# Side-chain replacements in a nanobody against a YtzH-like protein

The target is a YtzH-like protein from Virgibacillus: MLTVNDQLTVLHDILTEQSEECCGDINEYKQIKRIIQTLMANESITDEELLSLLPEIYNYGIQGEQAQNLEEHVTTNKGNIETWTSHIIQSNLE

The starting nanobody, numbered sequentially along its chain, is: EVQLVESGGGVVQPGGSLRLSCVASRIISNLIIMAWYRQTPGNQRDWLATIFDDDDTNYADSVKGRFTVSRDNAKNTVYLQMNSLRPEDTALYYCRDEIRGYWGQGTLVTVSS

Backbone model:
């Protein structure tokens, strides 16, 4: 059973790989959605800025599952991905 | 402009049941992540339950087994079925669109001992 930190690490790695190497696949977007569902169920997470970003990342996953052009989906969201991954790293510094 | 409207609140005896509804306006065309919260005076809103686009659900420990969230996409509506109600469930109940950050105005539930 994965810890919160393990879930955040996996999420960060998926998002970073998509941004740096381009082209997610449908299984990665499904994995993102599952990670977000698990994180949103965890009442012990207190980082309000991180918590506010989880729905945004979930929506990115939905849109990725439905995207006709996977490269364009990642490219369009690079700024968002940078914001999300920066907050994930920031929450792990504690 | 009102985006979410809760209803179904009222006065009920301990052990009773209520079903709350949250109707989303036509501006909200997809119910991707919808959640229920409650608030007592002087306190922050407490998260209770979430339902996702794939009908997966999460519950706070305080309501697990007693509350059930569901939705009807044809009616653009989310429900909260509350069973085995207790006096401590007395609160103002809100629905929220987690993607857009919209809150309803709330519906009052009173469980009188």
């Amino acid at each position: 059973m994965l810890t919160v930190n393990d879930q955040l690490t996996v999420l960060h790695d998926i998002l970073t790989e998509q941004s740096e190497e381009c082209c997610g696949d449908i299984n990665e977007y499904k994995q993102i959605k599952r990670i977000i569902q698990t994180l949103m169920a965890n009442e012990s997470i207190t980082d309000e800025e991180l918590l506010s970003l989880l729905p945004e990342i979930y929506n990115y996953g939905i849109q990725g599952e439905q995207a006709q052009n996977l490269e364009e989906h990642v490219t369009t969201n690079k700024g968002n991905i940078e914001t999300w991954t920066s907050h994930i790293i920031q929450s792990n510094l504690e | 402009e009102v985006q979410l409207v809760e209803s179904g609140g009222g006065v009920v005896q301990p052990g009773g049941s209520l079903r709350l509804s949250c109707v989303a306006s036509r501006i909200i065309s997809n119910l991707i992540i919808m959640a229920w919260y409650r608030q007592t005076p002087g306190n922050q809103r407490d998260w209770l339950a979430t339902i996702f686009d794939d009908d997966d659900t999460n519950y706070a420990d305080s309501v697990k087994g007693r509350f059930t969230v569901s939705r009807d996409n044809a009616k653009n509506t989310v429900y909260l079925q509350m069973n085995s109600l207790r006096p401590e469930d007395t609160a103002l109940y809100y629905c929220r669109d987690e993607i857009r950050g919209y809150w309803g105005q709330g519906t009052l539930v009173t469980v009188s001992s």

Every structure and outcome here is predicted by a model, not measured in an experiment.

## Trial 1: I33L

The binder's Ile33, in CDR1, rests against target Met40, Pro55 and Tyr58. What I33L does, basically, is reduce predicted binding. Leucine keeps these partners, but binder Ile32 loses target Tyr58, and binder Asp53 nears the similarly charged target Glu65. The different branching may shift the loops. The starting design remains the parent sequence, on which the next trial builds.

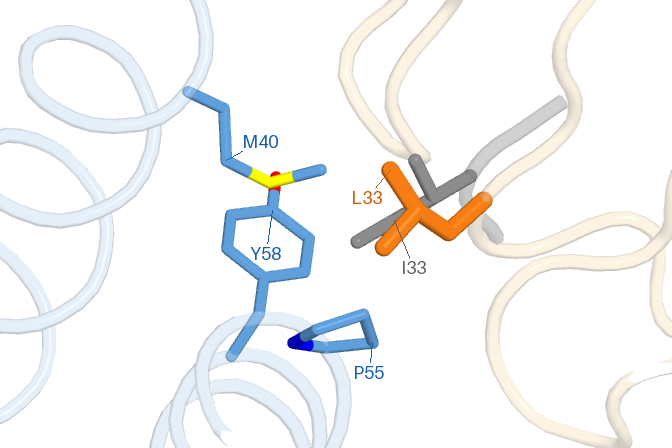
I33L beside target Met40, Pro55 and Tyr58, with the old side chain gray, the new one orange and target residues blue. Throughout, dashed lines are the polar contacts of just the one model drawn; some don't hold up in repeat predictions, and the text doesn't count them.

## Trial 2: D56P

In CDR2, the binder's Asp56 lies against target Gln37. What D56P does to predicted binding is leave it about as is. Proline touches the same glutamine, which suggests that this contact needs no negative charge. The replacement is not kept.

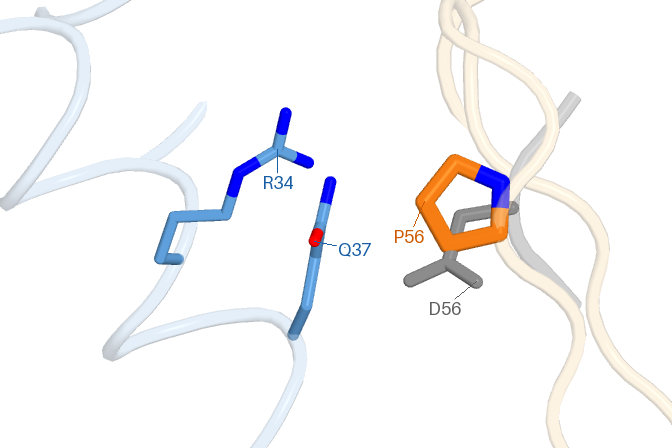
D56P with target Arg34 and Gln37.

## Trial 3: I32L, I33E and E98P

Binder Ile32 touches target Tyr58 and Ile62, binder Ile33 meets target Met40, Pro55 and Tyr58, and CDR3's Glu98 grazes target Pro55. With the parent sequence as the baseline, I32L, I33E and E98P together sharply lower predicted affinity. The model finds no reliable bound arrangement. Burying glutamate on a nonpolar patch could be costly, as could constraining CDR3 with proline, but the effects cannot be separated. All three are dropped.

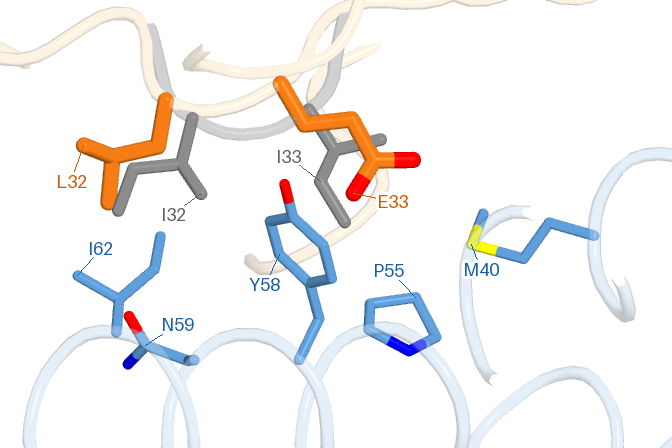
I33E and I32L laid onto the parent's pose, near target Met40, Pro55, Tyr58 and Ile62.

## Trial 4: I32W

CDR1's Ile32 sits against target Tyr58 and Ile62. I32W yields a binder that is predicted to grip the target less firmly than the parent sequence does. Tryptophan retains only Ile62, binder Ile99 loses target Pro55, and binder Asp53 approaches the acidic target Glu65. The large ring probably disturbs the fit around it, and isoleucine stays.

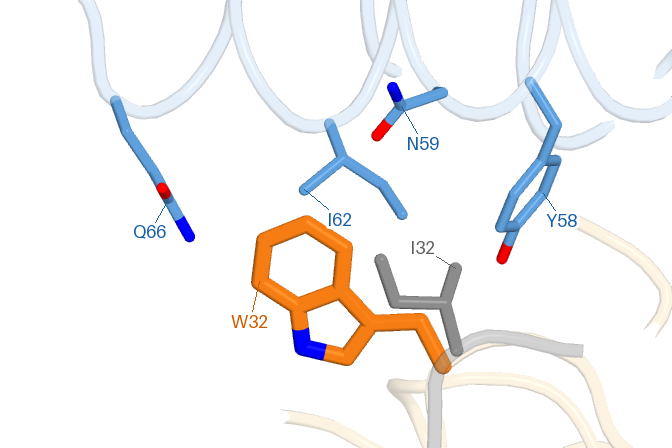
I32W among target Tyr58, Asn59, Ile62 and Gln66.

## Trial 5: F52L

The ring of CDR2's Phe52 contacts target Gln37, Met40 and Tyr58. In silico, the F52L variant's affinity declines steeply relative to the parent sequence. No dependable binding geometry emerges. Leucine is also hydrophobic, so the site seems to need the size or flat shape of phenylalanine, which is retained.

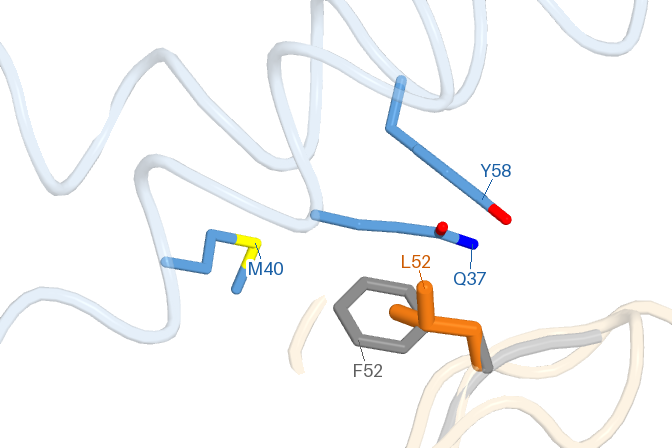
F52L overlaid on the parent's pose, with target Gln37, Met40 and Tyr58.

## Trial 6: I32T, F52W and I99L

Binder Ile32 and Phe52 share target Tyr58, while CDR3's Ile99 leans on target Pro55 and Asn59. What the combination of I32T, F52W and I99L does is reduce modelled binding. Tryptophan adds target Ile36 and leucine keeps both partners, but threonine touches only target Ile62. Binder Ile33 also loses target Met40, and binder Asn58 loses its hydrogen bond to the backbone of target Gln37. These losses may outweigh the added contact, though no single replacement can be blamed. None is kept.

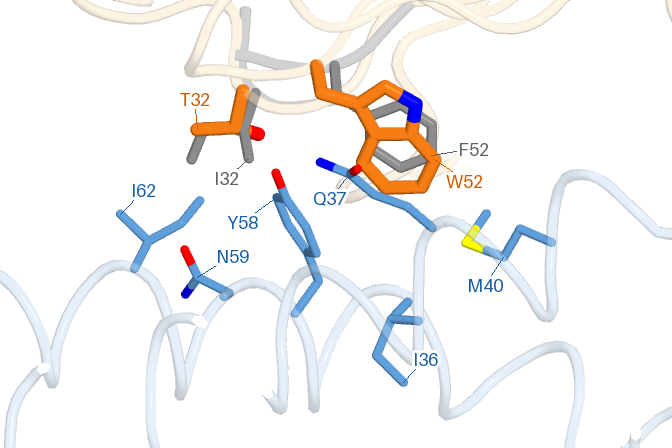
F52W and I32T with target Ile36, Gln37, Met40, Tyr58 and Ile62.

## Trial 7: I33L, E98L and G101K

Binder Ile33 contacts target Met40, Pro55 and Tyr58. In CDR3, Glu98 only brushes that proline, and Gly101 has no consistent partner. What I33L, E98L and G101K together do to predicted binding is strengthen it.

The new Leu98 settles against target Pro55, and Lys101 just reaches target Ser52 and Glu56, although CDR1's Leu33 and Ile32 lose target Met40 and Tyr58, respectively. Because I33L alone is unfavorable, the gain probably involves CDR3, where leucine suits the nonpolar proline ring and lysine complements a nearby acid. Their separate shares are unknown. All three replacements enter the parent sequence.

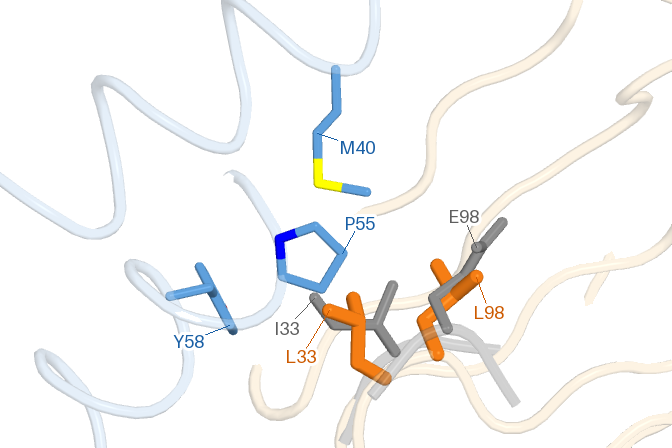
I33L and E98L beside target Met40, Pro55 and Tyr58.

## Trial 8: I99F

The binder's Ile99 rests on target Pro55 and Asn59, about a helical turn apart. With the parent sequence as the baseline, I99F greatly lowers computed affinity. The variant cannot be placed on the target with confidence, perhaps because a rigid ring needs more room than this helix face allows. The parent sequence is unchanged.

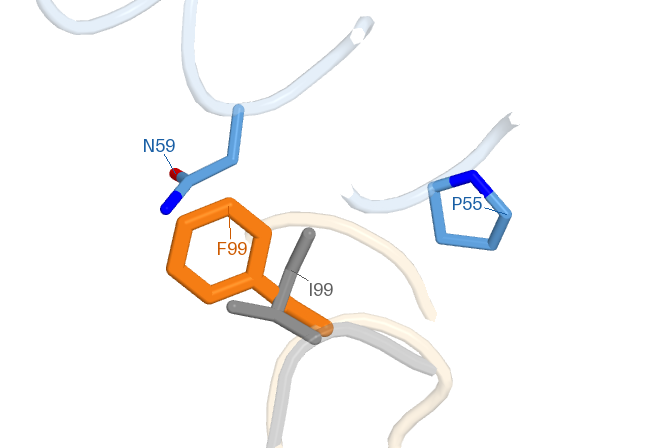
I99F superimposed on the parent's pose, beside target Pro55 and Asn59.

## Trial 9: L33Y, D56N and K101G

Binder Leu33 touches target Pro55 and Tyr58, binder Asp56 skims target Gln37, and binder Lys101 lightly meets target Ser52 and Glu56. Combining L33Y, D56N and K101G yields a binder expected to grip far less firmly than the parent sequence. Its placement is too uncertain to assign contacts. Tyrosine may crowd the nonpolar patch, and removing lysine may cost an attraction, but neither is tested alone. The set is discarded.

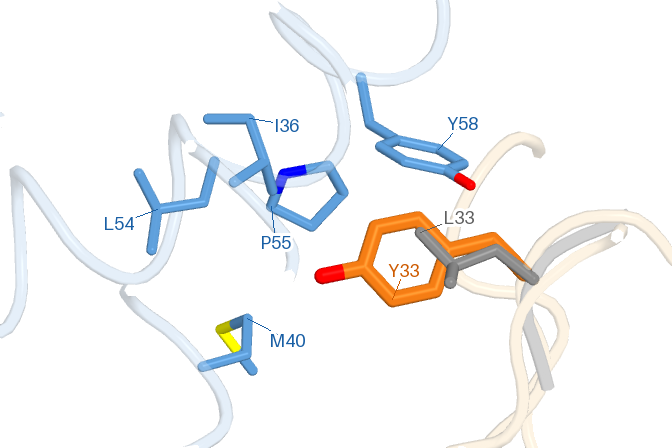
L33Y with target Ile36, Met40, Leu54, Pro55 and Tyr58.

## Trial 10: D56V

CDR2's Asp56 makes only glancing contact with target Gln37. In silico, the D56V variant's affinity improves over the parent sequence. Valine nestles against the glutamine, and binder Ile32 regains target Tyr58. A compact nonpolar group plausibly covers glutamine's methylenes better than a hydrated carboxylate does. Proline brings no gain in the starting design, so shape or context probably matters too. D56V is carried forward.

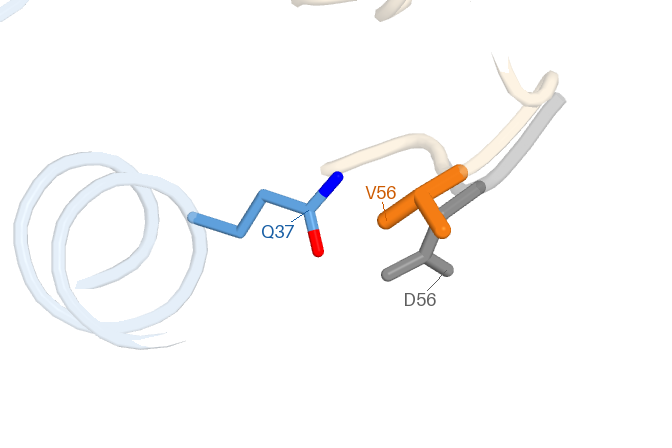
D56V next to target Gln37.

## Trial 11: I99V

Binder Ile99, which contacts target Pro55 and Asn59, is shortened by one carbon. What I99V does, basically, is boost predicted binding. Valine keeps both partners, while the binder's framework Asp61 loses both a backbone hydrogen bond to target Glu43 and its closeness to that like charge. An easier fit or reduced repulsion could help, but the contacts do not settle the cause. Val99 joins the parent sequence.

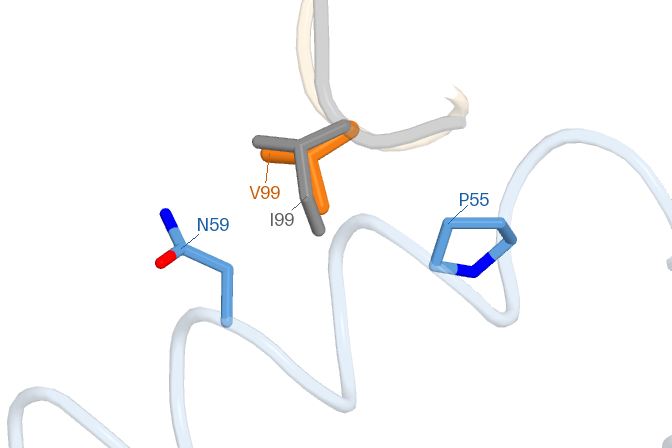
I99V with target Pro55 and Asn59.

## Trial 12: D54Y

CDR2's Asp54 forms a hydrogen bond with target Gln37. What D54Y does to modelled binding is weaken it severely. Tyrosine gives up the bond and merely grazes target Lys33, while binder Val56, Leu33 and Ile32 lose target Gln37, Met40 and Tyr58, respectively. Gains elsewhere, including a salt bridge from binder Asp53 to target Lys33, do not compensate. The short aspartate likely anchors CDR2, and it stays.

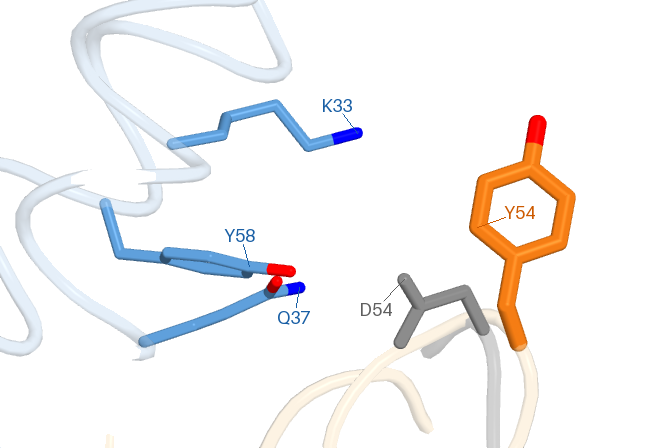
D54Y near target Lys33, Gln37 and Tyr58.

## Trial 13: T50H

Thr50, in the binder's CDR2, is only just within reach of target Met40. Against the parent sequence, T50H drastically lowers predicted affinity. The model settles on no convincing complex. A residue with little contact can still occupy a tight space, and histidine may be too large for this one. Threonine is retained.

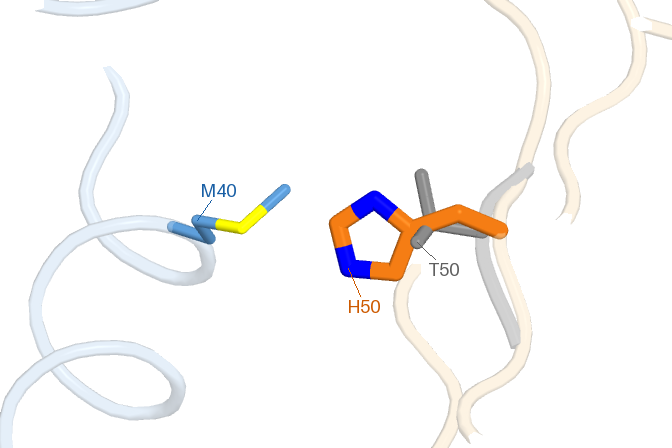
T50H laid onto the parent's pose, next to target Met40.

## Trial 14: D53L

CDR2's Asp53 lies against target Tyr58 and hydrogen-bonds to it. D53L yields a binder predicted to grip less firmly than the parent sequence. Leucine touches target Ile62 instead, and binder Leu33 picks up the tyrosine. The added nonpolar contact apparently cannot make up for the missing hydrogen bond, and the replacement is dropped.

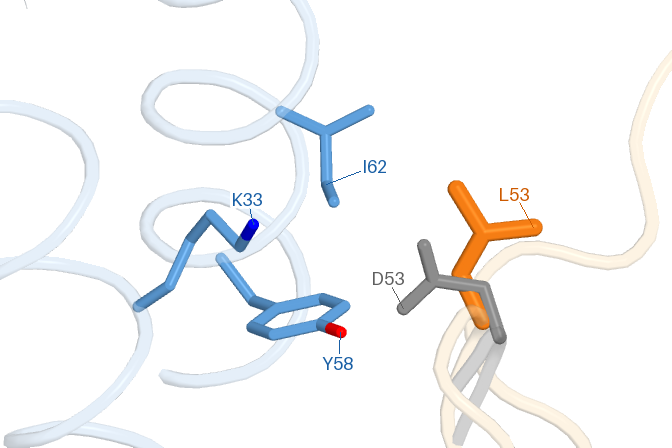
D53L among target Lys33, Tyr58 and Ile62.

## Trial 15: D53N

The same binder Asp53, bonded to target Tyr58, now becomes a neutral amide. In silico, the D53N variant's affinity is roughly on par with the parent sequence. Asparagine makes less contact with the tyrosine but preserves the hydrogen bond. Read alongside D53L, this suggests that the bond matters more than the charge. Aspartate stays.

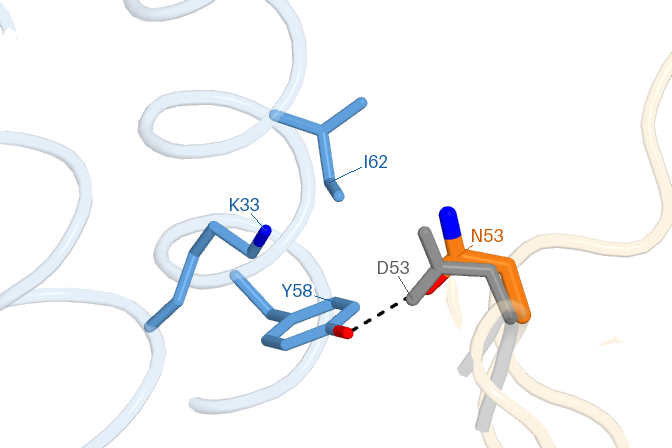
D53N with target Lys33, Tyr58 and Ile62.

## Trial 16: L98F

CDR3's Leu98 sits on target Pro55. What L98F does, basically, is cut predicted binding by a wide margin. The ring keeps Pro55 and adds target Met40, but binder Val99 loses the proline. Binder Lys101 trades its hydrogen bond to the backbone of target Ser52 for a salt bridge with target Glu56. The extra bulk probably displaces CDR3, and leucine is kept.

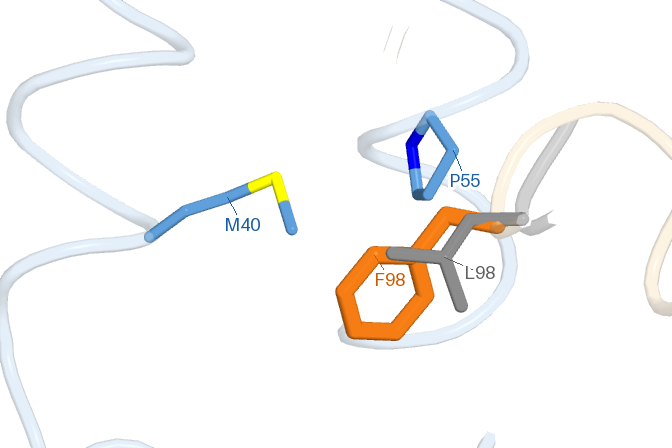
L98F beside target Met40 and Pro55.

## Trial 17: V56E

The binder's Val56 rests against target Gln37. What V56E does to computed binding is weaken it greatly. Glutamate still touches Gln37, and several contacts appear elsewhere, although binder Val99 loses target Pro55. The contacts do not explain so large a drop, but the cost of stripping water from a charged group may contribute. Valine remains.

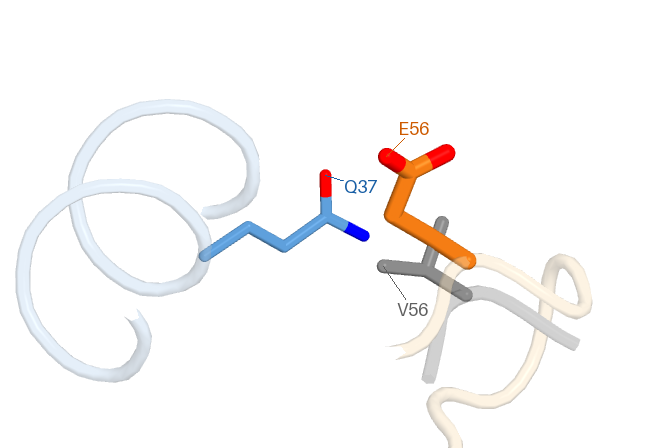
V56E next to target Gln37.

## What this target wants from a binder

The best design carries I33L, D56V, E98L, I99V and G101K. It has a confidently modelled interface and is predicted to bind far better than the start.

Its sequence is: EVQLVESGGGVVQPGGSLRLSCVASRIISNLILMAWYRQTPGNQRDWLATIFDDDVTNYADSVKGRFTVSRDNAKNTVYLQMNSLRPEDTALYYCRDLVRKYWGQGTLVTVSS

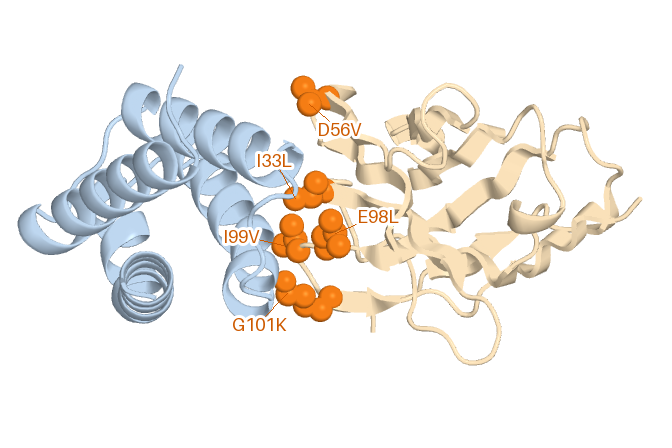
The whole final complex, with the target pale blue, the binder pale orange and side chains that differ from the start as orange spheres.

The predictions favor closely fitted nonpolar side chains over the target's helical patch of Met40, Pro55, Tyr58 and Ile62. On the binder, that means phenylalanine at 52, medium aliphatic residues at 32, 33 and 98, and a compact valine at 99. Another valine, at 56, suits target Gln37.

Around this core, they favor short hydrogen-bonding residues: binder Asp54 for target Gln37, and aspartate or asparagine at binder position 53 for target Tyr58. Binder Lys101 bonds to the backbone of target Ser52, though its benefit is seen only together with binder Leu33 and Leu98.

The predictions disfavor bulky rings at binder positions 32, 50, 54, 98 and 99, leucine at 52 or 53, and glutamate at 56. Added contacts, even salt bridges, tend not to help when existing packing or hydrogen bonds are lost along the way.